Designing a minibinder for a BlaI/MecI/CopY family regulator

The target is a BlaI/MecI/CopY family transcriptional regulator from Candidatus Dojkabacteria.

Target sequence: MLGELEQKIMNVIWASNCPLKPAQVQSALCCDLAYTTVMTVMKRLTDKGLLTREKKGNTYYYFGTTAKTDYAKNHLRKLFDSLVDSYGNVAISEFVGSLKDNPKDIQKLVDYLNNQDDQS

Starting binder: SEERERILEYVDKAIEIARRKGQIAGLIALLAVILIALDEGDPELALEAAERFEAGMSPEDLEENREEFEQMRELVKALVEEKRRREAQ

This is the structural model for those sequences.
């Protein structure tokens, strides 16, 4: 999960239709934050792979590497994978049996589980 | 709707699993239900599923894995908020 300021910055980025300079992000935040504080957190987000940047003239512009919806889905998938990895596929096997009258739902879950196996 | 009834029946099974095999097994089942609902484009139903699961758990049971549950719930809420934002445009 992102920290509070990290989340606020990502929300500003995700609400924008275009890449933003750090000063524009600073201006969009409700907080009285130093420019250097905003820059430090944006660098941290870039190091985490959530932002990337392009140089246009002498200025860097930042944009998100993924859409907000893709980020949230990816993190839900990571939480699912982490719990299954810690507690084994046996924990889910009873629930899968309850889906047997719904082959579409079974296929969705099989796809999720196969992606976990592929990421081992 | 038929889709809502299906998803809520799956949640009830997740609650039953939590009671019989432990809360973490139930939470794993709940996450599967949430992923199914999200694949159908219905984050509001996914959030309802999470709320129903919480209502079926005692506070003591949920506290053991509260951090994982809260993380999941906040991510689903973000998807609901984004869907509502898109519809308002």

All structures and effects on binding described here are computed, with none measured by experiment.

1. Problem: Binder A78, in helix 5, only grazes target K68. Is A78M predicted to improve on the starting design? Solution: Yes, greatly, and it becomes the current lead. Methionine lies against target W14, K68, Y71 and A72, and binder E81 gains a salt bridge to target K68. The long, flexible side chain probably fills a hydrophobic patch that alanine cannot reach, outweighing some lost helix 2 contacts.

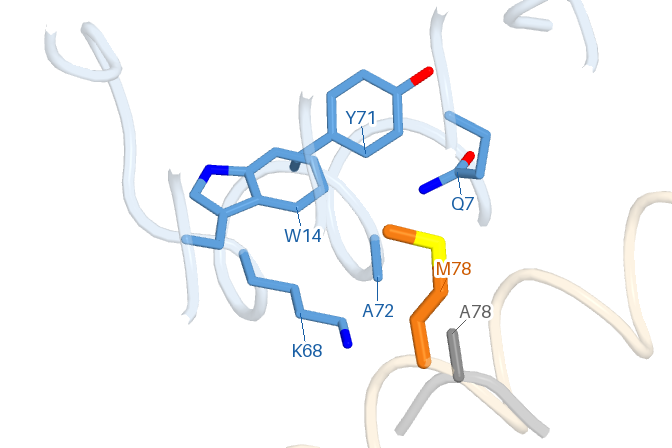
A78M beside target W14, K68, Y71 and A72, with the old side chain gray, the new one orange and target residues blue. Only one of the repeated predictions is pictured each time, with dashes for its possible hydrogen bonds; only those that persist from model to model count as bonds in the text.

2. Problem: Binder I17, in helix 1, rests against target E94 and F95. Is I17D predicted to enhance affinity, reduce it or be neutral? Solution: Neutral, so the current lead stays. Aspartate hardly reaches target F95, while binder K13 gains a hydrogen bond to the backbone of target S98, which may compensate.

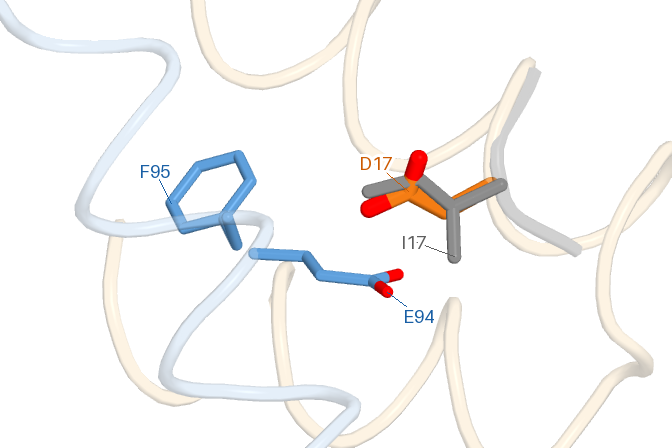
I17D with target E94 and F95.

3. Problem: Binder R20, in helix 1, forms a salt bridge with target E94. Does R20K give better predicted affinity than the current lead? Solution: No, about equal, and it is not kept. Lysine makes no lasting target contact, suggesting that this bridge contributes little.

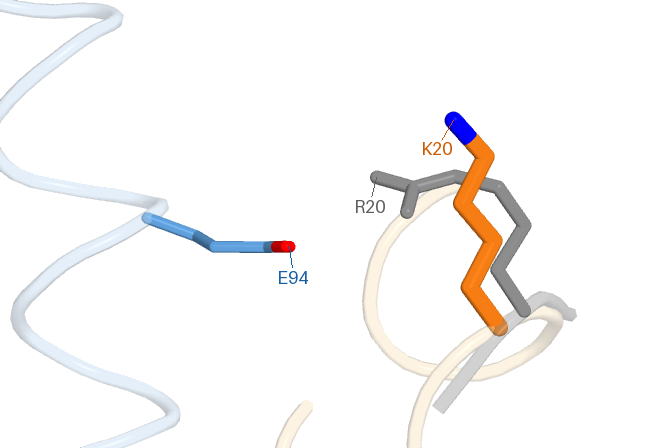
R20K with target E94.

4. Problem: Binder I28, in helix 2, nestles among target L83, V84, Y87 and I92. Does I28R make the binder less effective in the model? Solution: Yes, and it is dropped. Arginine hydrogen-bonds to the backbone of target G88 but loses target Y87. A charged group probably suits this hydrophobic cluster poorly.

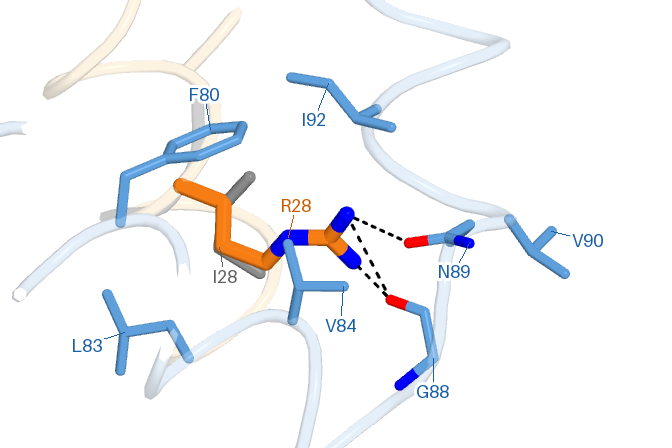
I28R with target L83, V84, G88 and I92.

5. Problem: In helix 2, binder L31 touches target L79 and F80, and binder E40 pairs with target K108 near the like-charged D105. Binder M72, in helix 5, touches target L76. Do L31F, E40K and M72H together make a stronger predicted binder? Solution: No, a much weaker one, which is discarded. Phenylalanine adds target L83, lysine pairs with target D105 instead, and histidine only brushes target L76 and L79. Crowding or the lost K108 bridge could be responsible, but no swap is isolated.

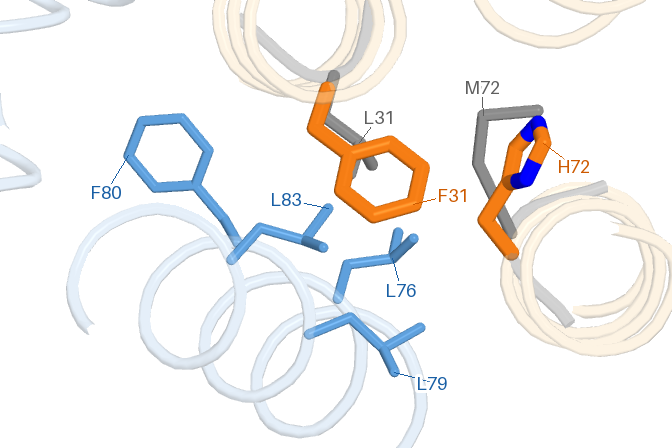
L31F and M72H with target L76, L79, F80 and L83.

6. Problem: Binder R20 pairs with target E94, binder L38 in helix 2 skims target L76, and binder L79 in helix 5 meets target T69, A72 and K73. Are R20Y, L38M and L79E together a predicted improvement? Solution: No, a large step backward, so the current lead stands. Tyrosine finds no stable partner, methionine reaches target K73 and L76, and glutamate loses target K73. Partly burying an acid may be costly, though the swaps cannot be separated.

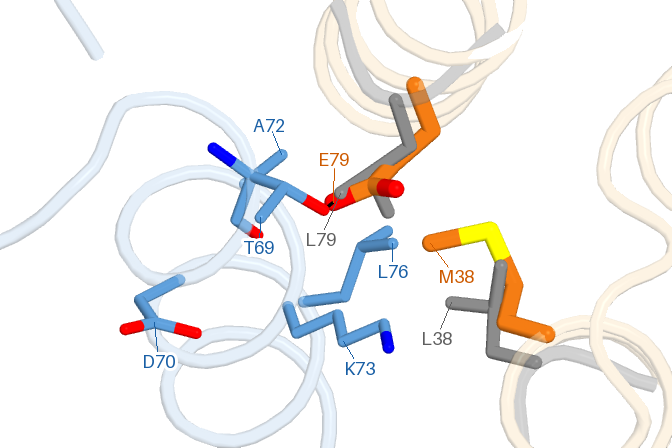
L79E and L38M with target T69, A72, K73 and L76.

7. Problem: Binder R86, in helix 5, makes marginal contact with target T69. How does R86E classify for predicted affinity? Solution: Neutral, and it is not adopted. Glutamate has no persistent contact, so this position is probably too peripheral for its charge to matter.

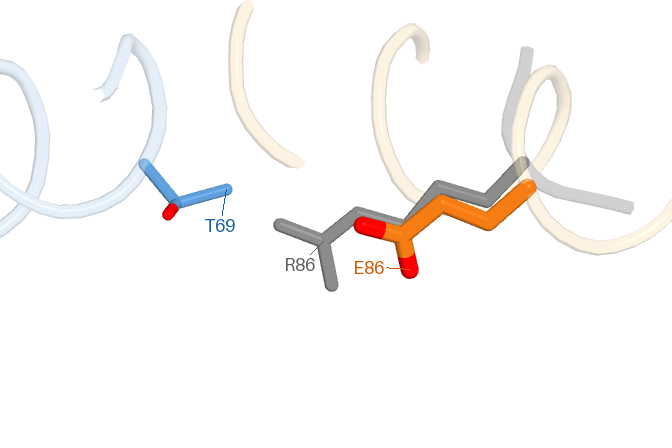
R86E with target T69.

8. Problem: Binder V33, in helix 2, touches target F95. Binder M72 meets target L76, and binder L79 meets target T69, A72 and K73. Do V33T, M72F and L79D together give better predicted affinity? Solution: No, far poorer, and they are dropped. Threonine nearly loses target F95, phenylalanine shifts to target L79, and aspartate retains only target T69. An acid at binder position 79 again accompanies a large loss, which suggests a cause without proving it.

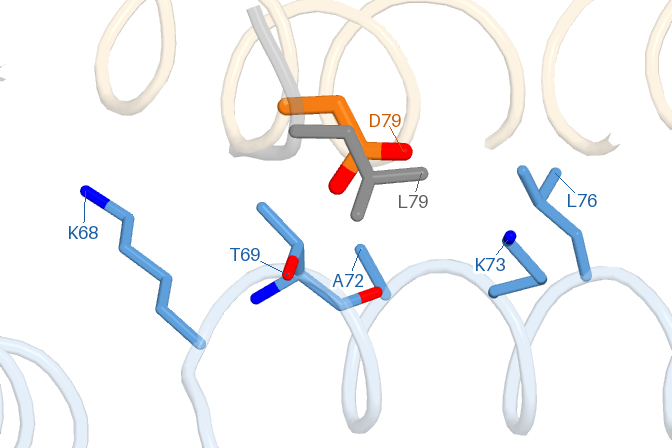
L79D with target T69, A72 and K73.

9. Problem: Binder L35, in helix 2, touches target F80. In helix 5, binder L75 contacts target M1, A72, H75 and L76, and binder L79 contacts target T69, A72 and K73. Do L35E, L75N and L79I together make the binder less effective in the model? Solution: No, more effective, and this candidate becomes the current lead. Glutamate lies against target Y112, asparagine keeps target A72 and L76, and isoleucine keeps target T69 and A72. Binder I24 and I28 gain target L83 and A91 respectively, so helix 2 may seat better. The swapped residues themselves lose contacts, and none can be credited alone.

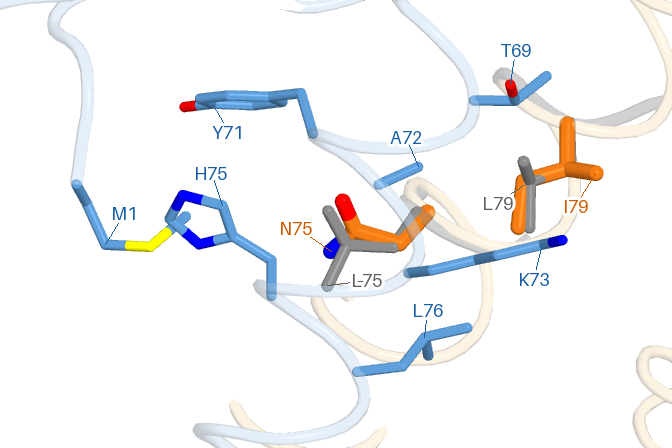
L75N and L79I with target T69, A72, H75 and L76.

10. Problem: Binder L38, in helix 2, skims target L76. Is the L38Q candidate a stronger predicted binder? Solution: No, it does about as well and is set aside. Glutamine only brushes target K73 and L76, so polarity seems tolerable at this edge.

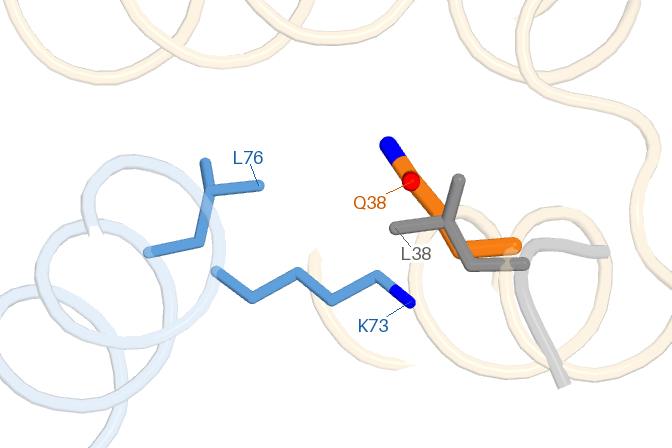
L38Q with target K73 and L76.

11. Problem: Binder I34, in helix 2, scarcely reaches target L76. Is I34V predicted to improve on the current lead? Solution: No, it is roughly equal and is not kept. Valine makes the same faint contact, so the extra carbon of isoleucine probably adds little.

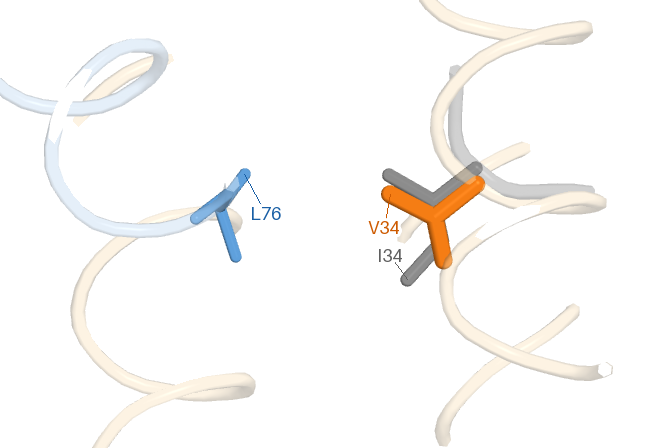
I34V with target L76.

12. Problem: Binder R20 still pairs with target E94 in the current lead. In this background, is R20K predicted to enhance affinity, reduce it or be neutral? Solution: Neutral again, and arginine stays. Lysine once more holds no steady contact, reinforcing the inference that this bridge is dispensable.

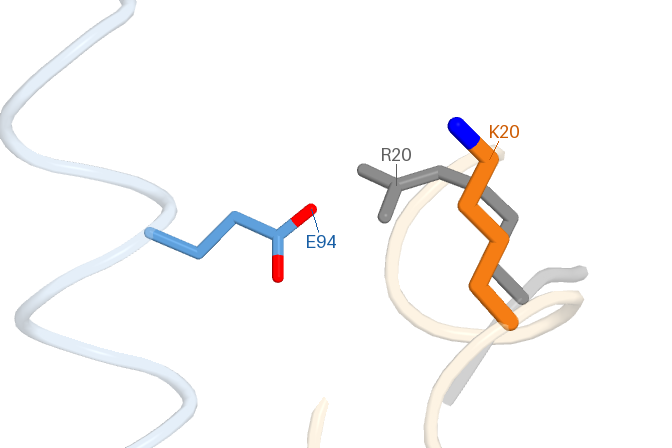
R20K with target E94.

13. Problem: Binder V76, in helix 5, sits against target L76. Does V76F give better predicted affinity? Solution: No, far poorer, and it is rejected. The model cannot place this binder reliably, so there are no new contacts to interpret. The ring may be too bulky for the space valine occupies.

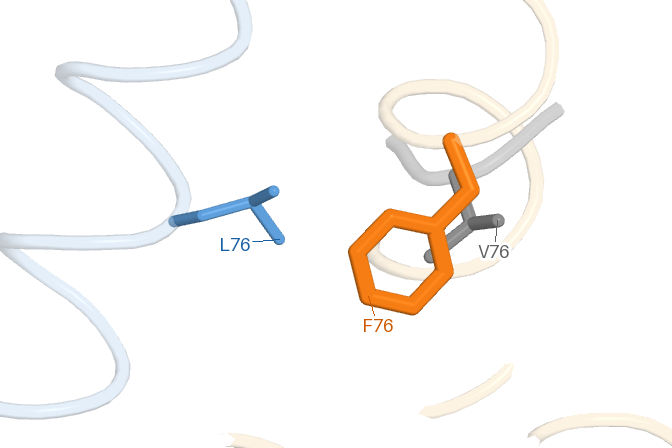
V76F with target L76.

14. Problem: Binder Y10, in helix 1, contacts target F95 and L99 and hydrogen-bonds to target D105. Does Y10A make the binder less effective in the model? Solution: Yes, so tyrosine stays. Alanine holds none of these contacts, and helix 2 loses some too. Tyrosine probably suits this mixed surface by offering both a ring and a hydroxyl.

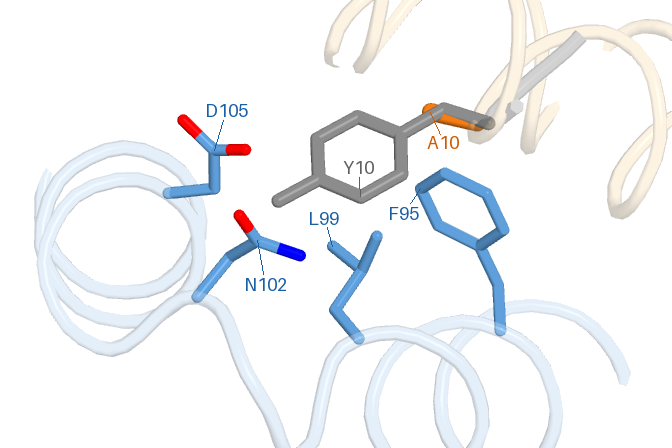
Y10A with target F95, L99, N102 and D105.

15. Problem: Binder A25, in helix 2, touches target Y87. Binder E40 pairs with target K108 near D105, and binder M72 grazes target L76 and L79. Do A25I, E40D and M72Q together make a stronger predicted binder? Solution: No, a comparable one, and the current lead remains. Isoleucine adds target V90 and A91, aspartate keeps the bridge, and glutamine stays marginal. Binder K21 and I28 lose their contacts with target Y87, so gains and losses may cancel.

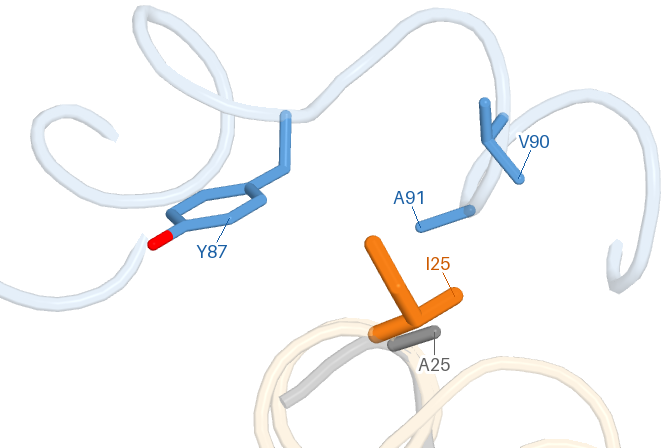
A25I with target Y87, V90 and A91.

16. Problem: Binder I28 contacts target F80, L83, V84, Y87, A91 and I92, and binder E35 touches target Y112. Binder M78 meets target W14, K68, Y71 and A72. Are I28L, E35F and M78F together a predicted improvement? Solution: No, a step backward, and they are discarded. Binder F35 spreads across target L76, R77, F80, L109, Y112 and L113. However, leucine loses target Y87, A91 and I92, and binder F78 loses target W14 and Y71. Poorer fit at these two sites may outweigh the gain, though the individual effects are unresolved.

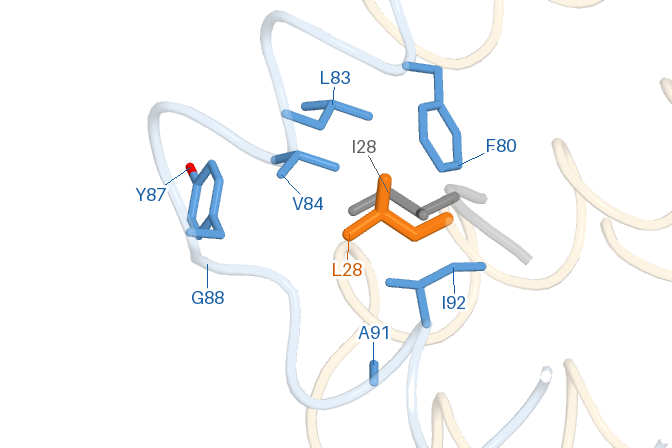
I28L with target F80, L83, V84, Y87, A91 and I92.

17. Problem: Binder K21, in helix 1, touches target E94 and forms a backbone hydrogen bond with target Y87. How does K21R classify for predicted affinity? Solution: Affinity-enhancing, and it becomes the current lead. Arginine keeps the hydrogen bond and forms a salt bridge with target E94, probably because its longer, forked side chain meets the carboxylate more readily.

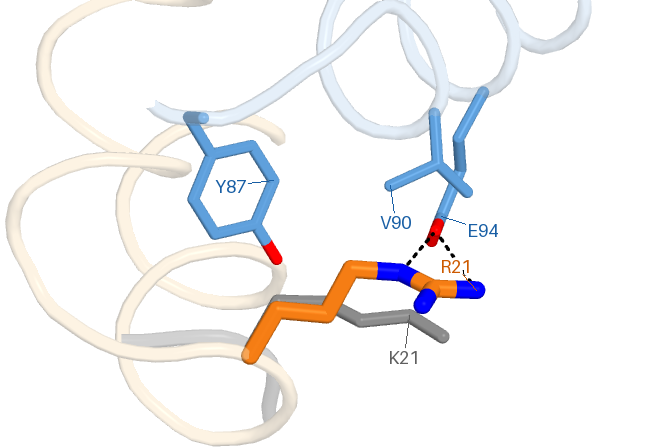
K21R with target Y87 and E94.

The best design carries A78M, L35E, L75N, L79I and K21R. It is predicted to bind far better than the start, with a confidently modelled interface.

Final binder: SEERERILEYVDKAIEIARRRGQIAGLIALLAVIEIALDEGDPELALEAAERFEAGMSPEDLEENREEFEQMRENVKMIVEEKRRREAQ

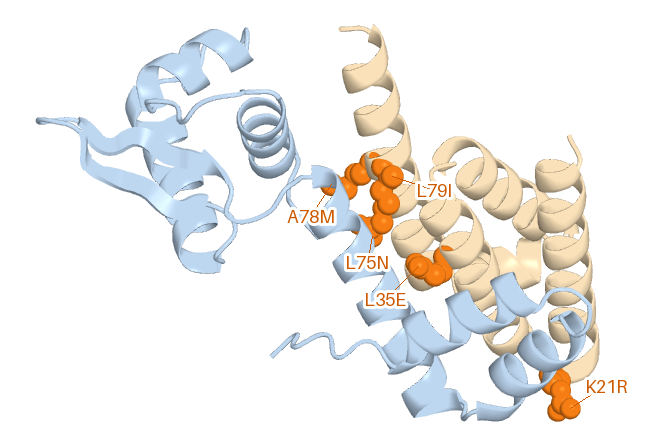
The final complex, with the target pale blue, the binder pale orange and side chains that differ from the start shown as orange spheres.

The predictions favor a hydrophobic interface shaped to fit: methionine at binder position 78 against target W14 and Y71, isoleucine at 28 in the cluster around target L83 and I92, and a compact valine at 76 against target L76. They also favor tyrosine at binder position 10, spanning target F95 and D105, and arginine at 21 paired with target E94. Binder E35, N75 and I79 are supported only as a set, while positions 17, 20, 34, 38 and 86 tolerate the single swaps tried. The predictions argue against arginine at binder position 28, a bulky ring at 76, trimming Y10 to alanine and, less certainly, an acid at 79.